Replacements in a minibinder against the response regulator UvrY

The target is the response regulator UvrY from Bacteroidota.

Target sequence: MRVKTLLADEADLALAGLRAILSDVPRVDLLGEVRDAEALLEVVRRDRPHVVLIDHTASSLGADAVRDARKVSKRTRFVAITNDPSPVVLAHALRSGVVSYVRKDCDRAEIVNAVLDTADGSRFFCGKVLAALERSELSLEKLCDRELGCTAVTLTARECEVVRLIADGLSYTRIADRLGVSAHTVTTHRRNIMQKAGVNSTAALVMYAVKHGLTSPNRYLFGAVPA

Starting binder sequence: GDEKDPDGNSKADLKALANVANFLLRVRAWRALGASPGYIRRELKEALPSRADARRFLYIVAKFRPPLAELEPEARLAARLARNLYQ

Co-folded model of the target and the binder:
Amino acid sequence: MRVKTLLADEADLALAGLRAILSDVPRVDLLGEVRDAEALLEVVRRDRPHVVLIDHTASSLGADAVRDARKVSKRTRFVAITNDPSPVVLAHALRSGVVSYVRKDCDRAEIVNAVLDTADGSRFFCGKVLAALERSELSLEKLCDRELGCTAVTLTARECEVVRLIADGLSYTRIADRLGVSAHTVTTHRRNIMQKAGVNSTAALVMYAVKHGLTSPNRYLFGAVPA
Amino acid sequence: GDEKDPDGNSKADLKALANVANFLLRVRAWRALGASPGYIRRELKEALPSRADARRFLYIVAKFRPPLAELEPEARLAARLARNLYQ
């Protein structure tokens, strides 16, 4: 059986590399590439791939990409492929329904095996991820539940973008300019988001964004390295 | 800036809160994987490369204590380590 495989990433070099690796695999039927959430849902609904190989951390795909795509194709299985994920990023992916996880710096054979094993109903983790999972005092499922422990109301893609920009410290005027809307519209989005999230302050909204993986970790917490 | 945050927090402090909270979640995950306080100290020193950064970390943890309540064990550990990074 040939494995219908879709690539989902925003990075051109990553897509080119994955295409090169997978095009030479006889069991893989490479359907193509998608770069945003709308395209991902459309192709998954239409073609119902066996496997999607996805960088779920790509901002263009959105934090809910895997969860949303699973709703439109129950047979489709998801392999996450990312740069050096934090434990929070790993946990969020697995809770969203990712079944296999590899790092972008794993070798060619591991990427191929992740696709084929996932298609065959197995979970695949690259060696570095597997070692971390085996050392955990808690199962990854318990870690995900304990760390993310609340039932989240699903935000729209626009609402997620507004929350990310608020957590990045942009003014409502700058958010409005970036999104092509009025500052009043941004304020309305914020109020709707707060009701959906069950929070009553901007600091709580920022914590909501952190808990749900809507923010990116930084190497330095407060910006530029001192002179 | 030009818009008033309803709670009166500066935009810079809200961004700092997000960064601090992300780090504290990493601390939680590292502890679950068995990382020592010494490992966490080294990660914290990399994340806070100056005395001014360590002071700002402590300020944010104190200012946002209620929002950070569910991460209090991690915040307490990280704050103790941050106080000693640069004396």

All structures and changes in binding described here are computational predictions, and none comes from an experiment.

The first trial makes the replacement P6D in the starting binder, our initial reference, and is predicted to be neutral. Pro6, in a binder loop, rests against the target's Arg190. Aspartate could in principle pair with that arginine, but it finds no lasting partner. The binder shifts and its Glu3 and Asp7 lose contacts, which suggests some tolerance in this loop. The reference is unchanged.

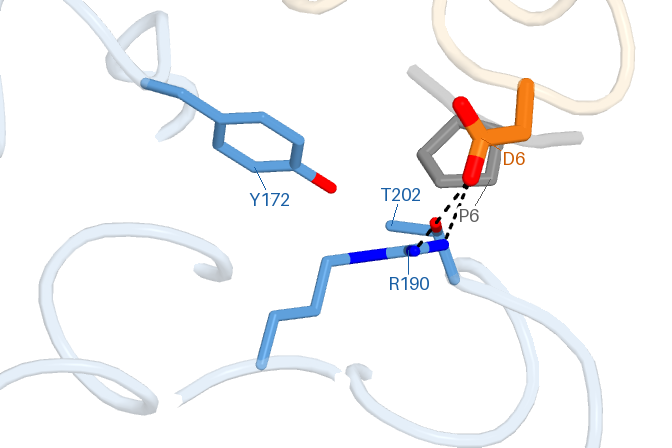
P6D near target Tyr172, Arg190 and Thr202, with the old side chain gray, the new one orange and target residues blue. In every panel, a dashed line is a polar contact in that particular model; some don't hold up in repeat predictions, and the text doesn't count them.

Next comes A32Y, which leaves predicted binding about the same. Ala32, in the binder's first helix, only grazes the target's Ser136. Tyrosine offers far more surface, but the pose moves and the ring makes no stable contact, so the extra bulk seems to go unused. Alanine stays.

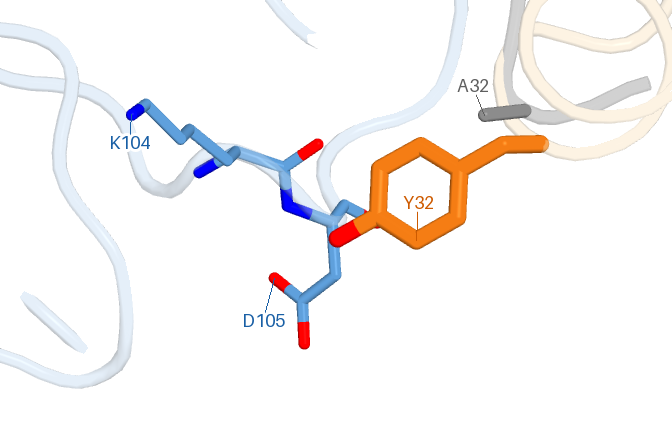
A32Y with target Lys104 and Asp105, the old binder overlaid on the new pose.

The third trial combines N22T, F23N and L71K, and it underperforms in silico. In the reference, binder Asn22 lies against target Val210 and hydrogen-bonds to Thr215, binder Phe23 covers target Leu221, and binder Leu71 brushes target Met207. The variant cannot be placed reliably. Losing the hydrogen bond or the aromatic packing is a plausible cause, but the effects cannot be separated.

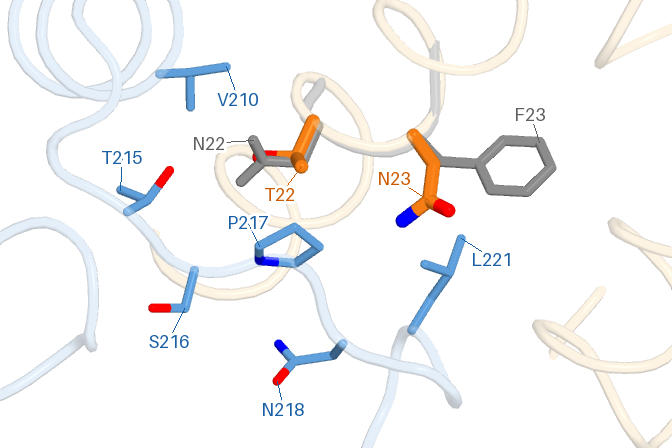
N22T and F23N overlaid on the reference pose, near target Val210, Thr215 and Leu221.

With F23L, P49M and F64Q, predicted binding is weaker. All three original residues make nonpolar contacts: Phe23 with target Leu221, the loop residue Pro49 with target Tyr220 and Pro226, and Phe64, in the third helix, with target Ala203. No dependable pose emerges, so disrupted packing is only an inference.

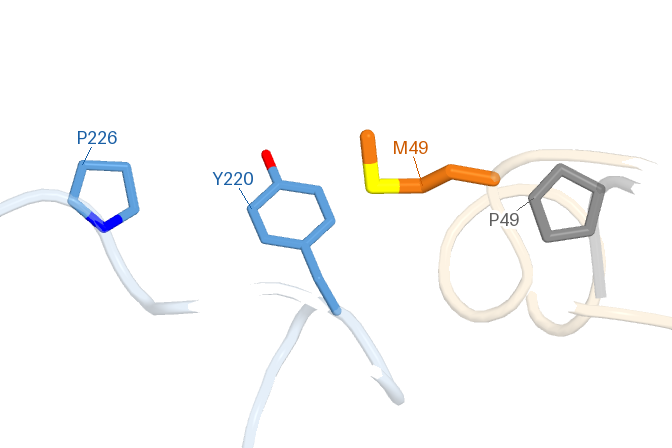
P49M beside target Tyr220 and Pro226.

The set K15L, R26I and L33V is predicted to be highly deleterious. Along the binder's first helix, Lys15 originally meets target Asp168, Arg26 skims target Ser86, Val88 and Asn218, and Leu33 touches target Ala132 and Ser136. Two positive charges give way to hydrocarbon near mostly polar partners, which may be a poor match, although the variant's placement is too uncertain to tell.

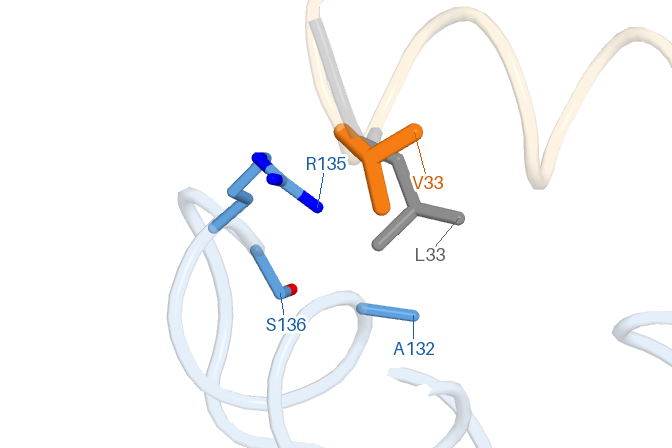
L33V overlaid on the reference pose, near target Ala132, Arg135 and Ser136.

The sixth trial makes K11Y, and the modelled interaction gets much stronger. Lys11, in the binder's first helix, touches Gly169 and Ser171 in a target loop. Tyrosine keeps both and extends to Leu170 and Tyr172. Its broad, rigid ring probably covers this loop better than a flexible lysine does. The binder also shifts, bringing its Ala18 against target Ala167 while its Glu3 leaves target Tyr172. This variant becomes the reference.

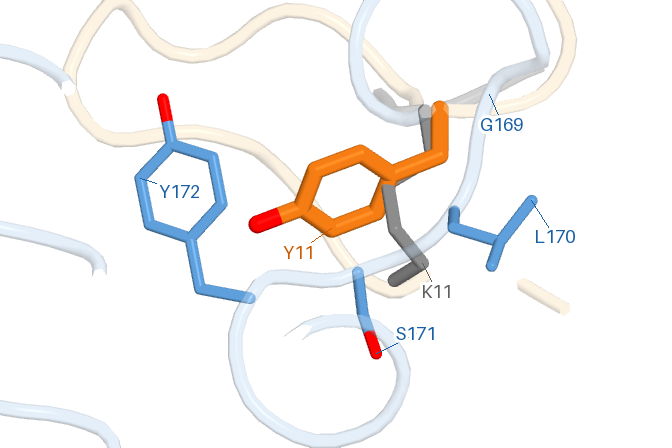
K11Y beside target Gly169, Leu170, Ser171 and Tyr172.

Adding A32V, D53N and P67E to the new reference is predicted to be harmful. Binder position 32 loses the contact it now has with target Leu143, Asn53 remains on target Phe222, and Glu67 reaches target Met207 as well as Ala203. As the pose changes, binder Ala18 and Leu25 leave target Ala167 and Val210. A charge beside nonpolar residues may be costly, but this trial cannot assign the blame.

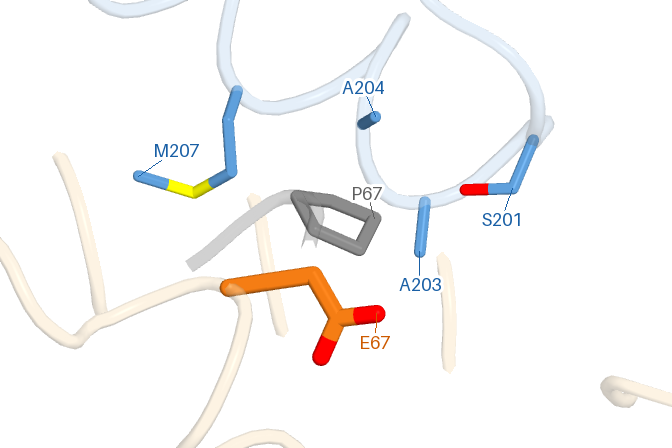
P67E near target Ser201, Ala203, Ala204 and Met207.

L33A is predicted to be harmless. In the current reference, binder Leu33 makes only glancing contact with target Leu133, so there seems to be little to lose when alanine falls out of reach. In the shifted pose, binder Asp2 gains a hydrogen bond to target Thr173, while binder Leu14 and Ala18 give up some packing. The replacement is not kept.

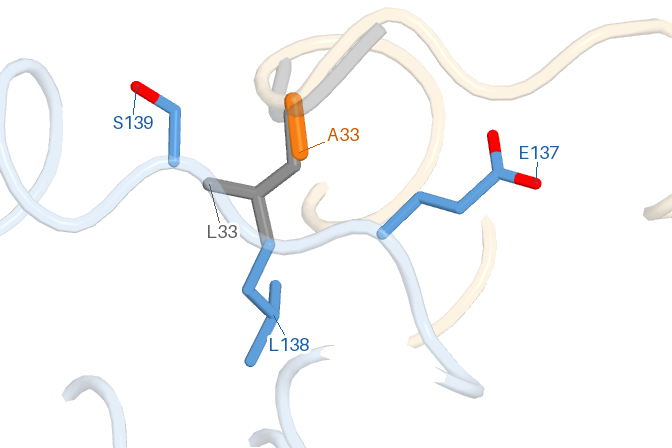
L33A with target Glu137, Leu138 and Ser139, the old binder overlaid on the new pose.

In the ninth trial, E70I, predicted binding is weaker. Glu70, in a binder loop, forms a salt bridge with target Lys211. Isoleucine lies against that lysine and target Leu148, but cannot complement the positive charge, and binder Leu14 also slips off target Ala203. The new packing apparently does not repay the loss of the ion pair.

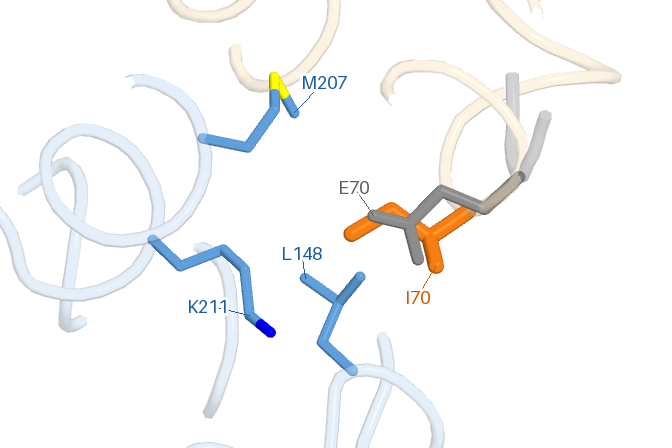
E70I near target Leu148, Met207 and Lys211.

A variant carrying A18W, N19I and R56M underperforms by a wide margin in silico. Trp18 spreads from target Ala167 to Thr215 and Ser216. Ile19 touches target Phe222 but cannot make the hydrogen bond that Asn19 gives to the backbone of target Leu221. Met56, like the arginine before it, meets target Phe222. Elsewhere, binder Leu14 leaves target Val206, Asn22 loses its bond to target Thr215, and Pro49 leaves target Tyr220. Crowding by tryptophan and the missing hydrogen bonds may both contribute.

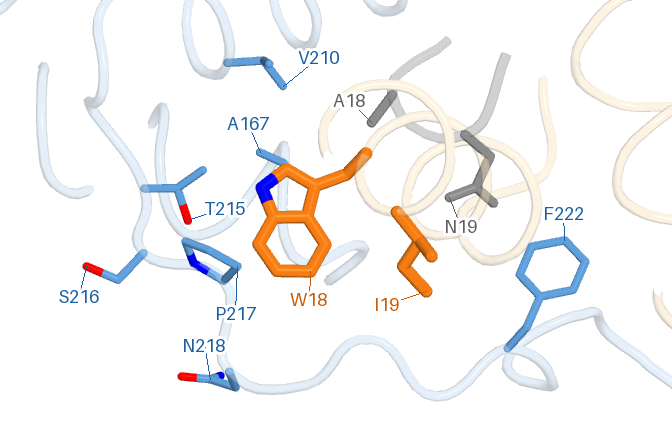
A18W and N19I among target Ala167, Thr215, Ser216 and Phe222.

When Y11I, L14E and R31A are made together, the modelled interaction gets weaker. Ile11 retains target Gly169 and Ser171 but not Leu170 or Tyr172. Binder Leu14 sits on Thr202, Ala203 and Val206 of a target helix, whereas glutamate keeps only Thr202. Binder position 31 has no regular partner before or after. The contacts point toward the first two replacements without distinguishing between them.

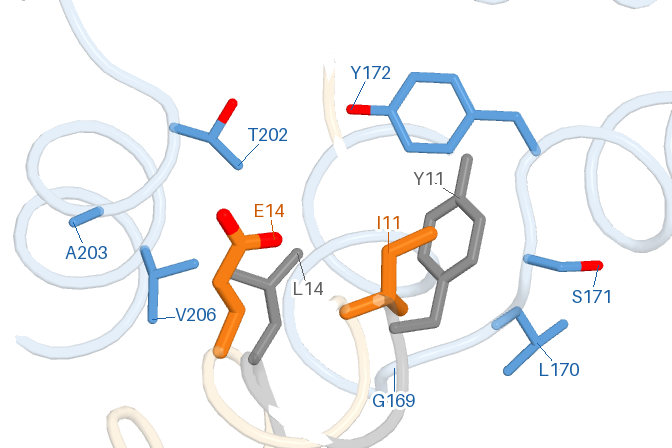
Y11I and L14E with target Gly169 through Tyr172, Thr202, Ala203 and Val206.

For A18I, R31W and G34F, predicted binding is far weaker. Binder positions 31 and 34 make no sustained contact in either form. Ile18 keeps target Ala167 and adds Val206 and Thr215, but binder Leu14 loses Val206, as it does in the Trp18 variant. A larger residue at 18 may displace its neighbor, although the two new aromatic residues could also disturb the binder itself.

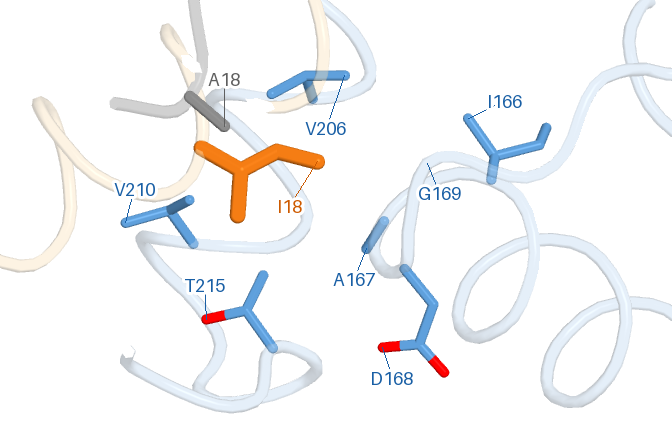
A18I near target Ala167, Val206 and Thr215.

The thirteenth trial makes L14E alone, and it is predicted to be deleterious. Glutamate again keeps target Thr202 while losing Ala203 and Val206, and binder Asp5 stops packing against Thr202. This replacement is therefore enough to cause a predicted loss, probably because a carboxylate gives up water beside a nonpolar patch and gets little in return.

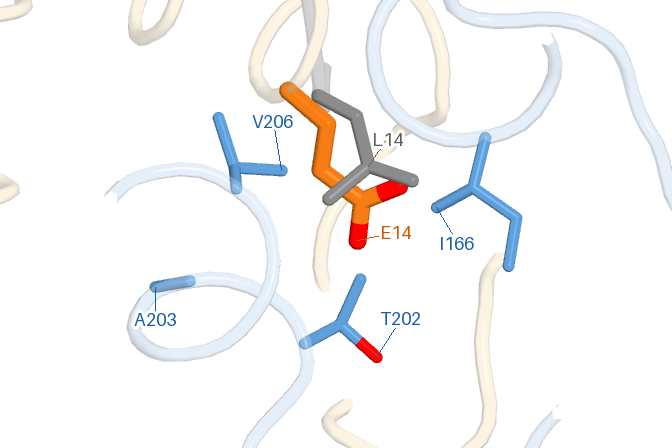
L14E near target Ile166, Thr202, Ala203 and Val206.

Together, L17G, A18L and D53Q are predicted to be very harmful. In the reference, binder Leu17 nestles against target Ala203, Val206 and Met207, Ala18 meets target Ala167, and Asp53 meets target Phe222. Glycine removes a hydrophobic side chain and tends to destabilize helices, while leucine again enlarges position 18. These remain possible explanations, since the variant has no trustworthy pose.

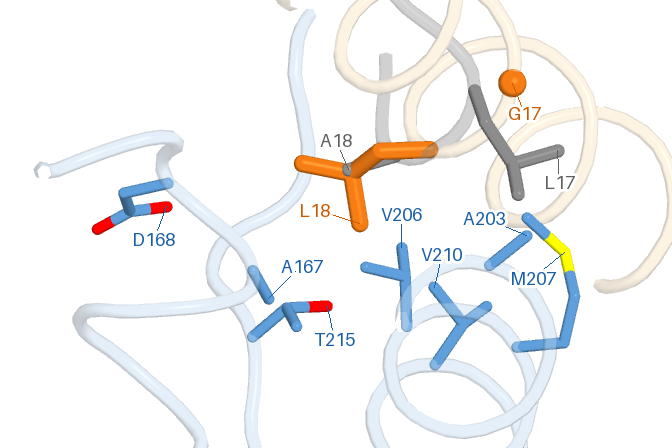
A18L and L17G near target Ala167, Ala203, Val206 and Met207.

D53N by itself underperforms in silico. Both aspartate and asparagine, in the binder's third helix, lie against target Phe222, so the contacts do not explain the difference. The negative charge may matter, and its removal could account for part of the outcome in the earlier combinations containing D53N or D53Q.

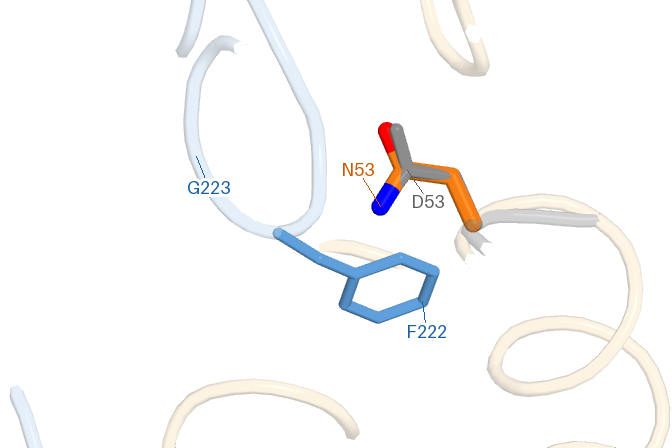
D53N with target Phe222 and Gly223, the old binder overlaid on the new pose.

With E3D, E43R and L48V, predicted binding is stronger. Binder Glu3 scarcely reaches target Ser171, and Asp3 has no stable partner. In the second helix, Glu43 has none either, but Arg43 forms a salt bridge with target Glu134. Val48 preserves leucine's contacts with target Leu221 and Phe222, while binder Leu14 loses target Ala203. The new ion pair is an attractive explanation, though no trial isolates it. All three replacements are kept.

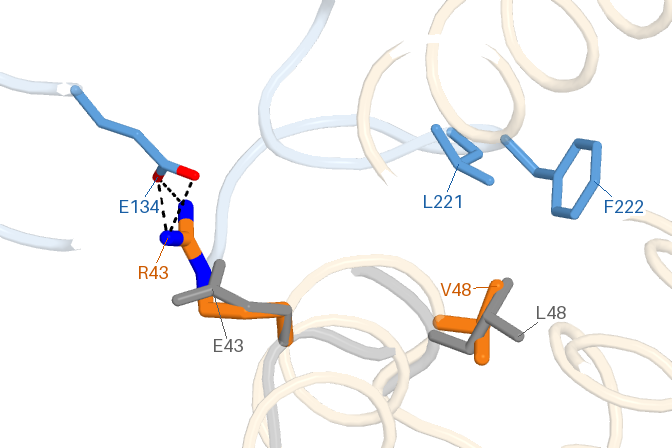
L48V and E43R with target Glu134, Leu221 and Phe222, the old binder overlaid on the new pose.

The best design overall thus carries E3D, K11Y, E43R and L48V. It far outperforms the starting binder in silico, and its interface is modelled with confidence.

Final binder sequence: GDDKDPDGNSYADLKALANVANFLLRVRAWRALGASPGYIRRRLKEAVPSRADARRFLYIVAKFRPPLAELEPEARLAARLARNLYQ

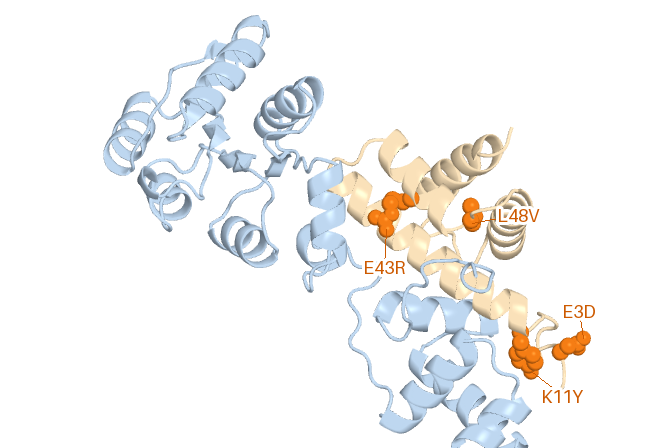
The whole final complex, with the target pale blue, the binder pale orange and side chains that differ from the start as orange spheres.

Against this target, the predictions favor a binder whose first helix carries much of the interface. Tyrosine at 11 suits the target loop from Gly169 to Ser171, and nonpolar Leu14, Leu17 and Ala21 suit the target helix from Thr202 to Val210. Binder Asn19 and Asn22 supply hydrogen bonds, while Phe23, Val48 and Phe57 gather around target Leu221 and Phe222. Of these binder positions, only 11 and 14 are tested singly. The predictions also favor binder Glu70 opposite target Lys211, aspartate at 53 and, less certainly, Arg43 opposite target Glu134.

They disfavor a negative charge at binder position 14, trading the salt bridge at 70 for hydrophobic packing, and neutralizing Asp53. On the weaker evidence of combined replacements, they also argue against removing the side chain at 17, giving up the asparagine hydrogen bonds, or enlarging Ala18, where additional contacts accompany much weaker predicted binding.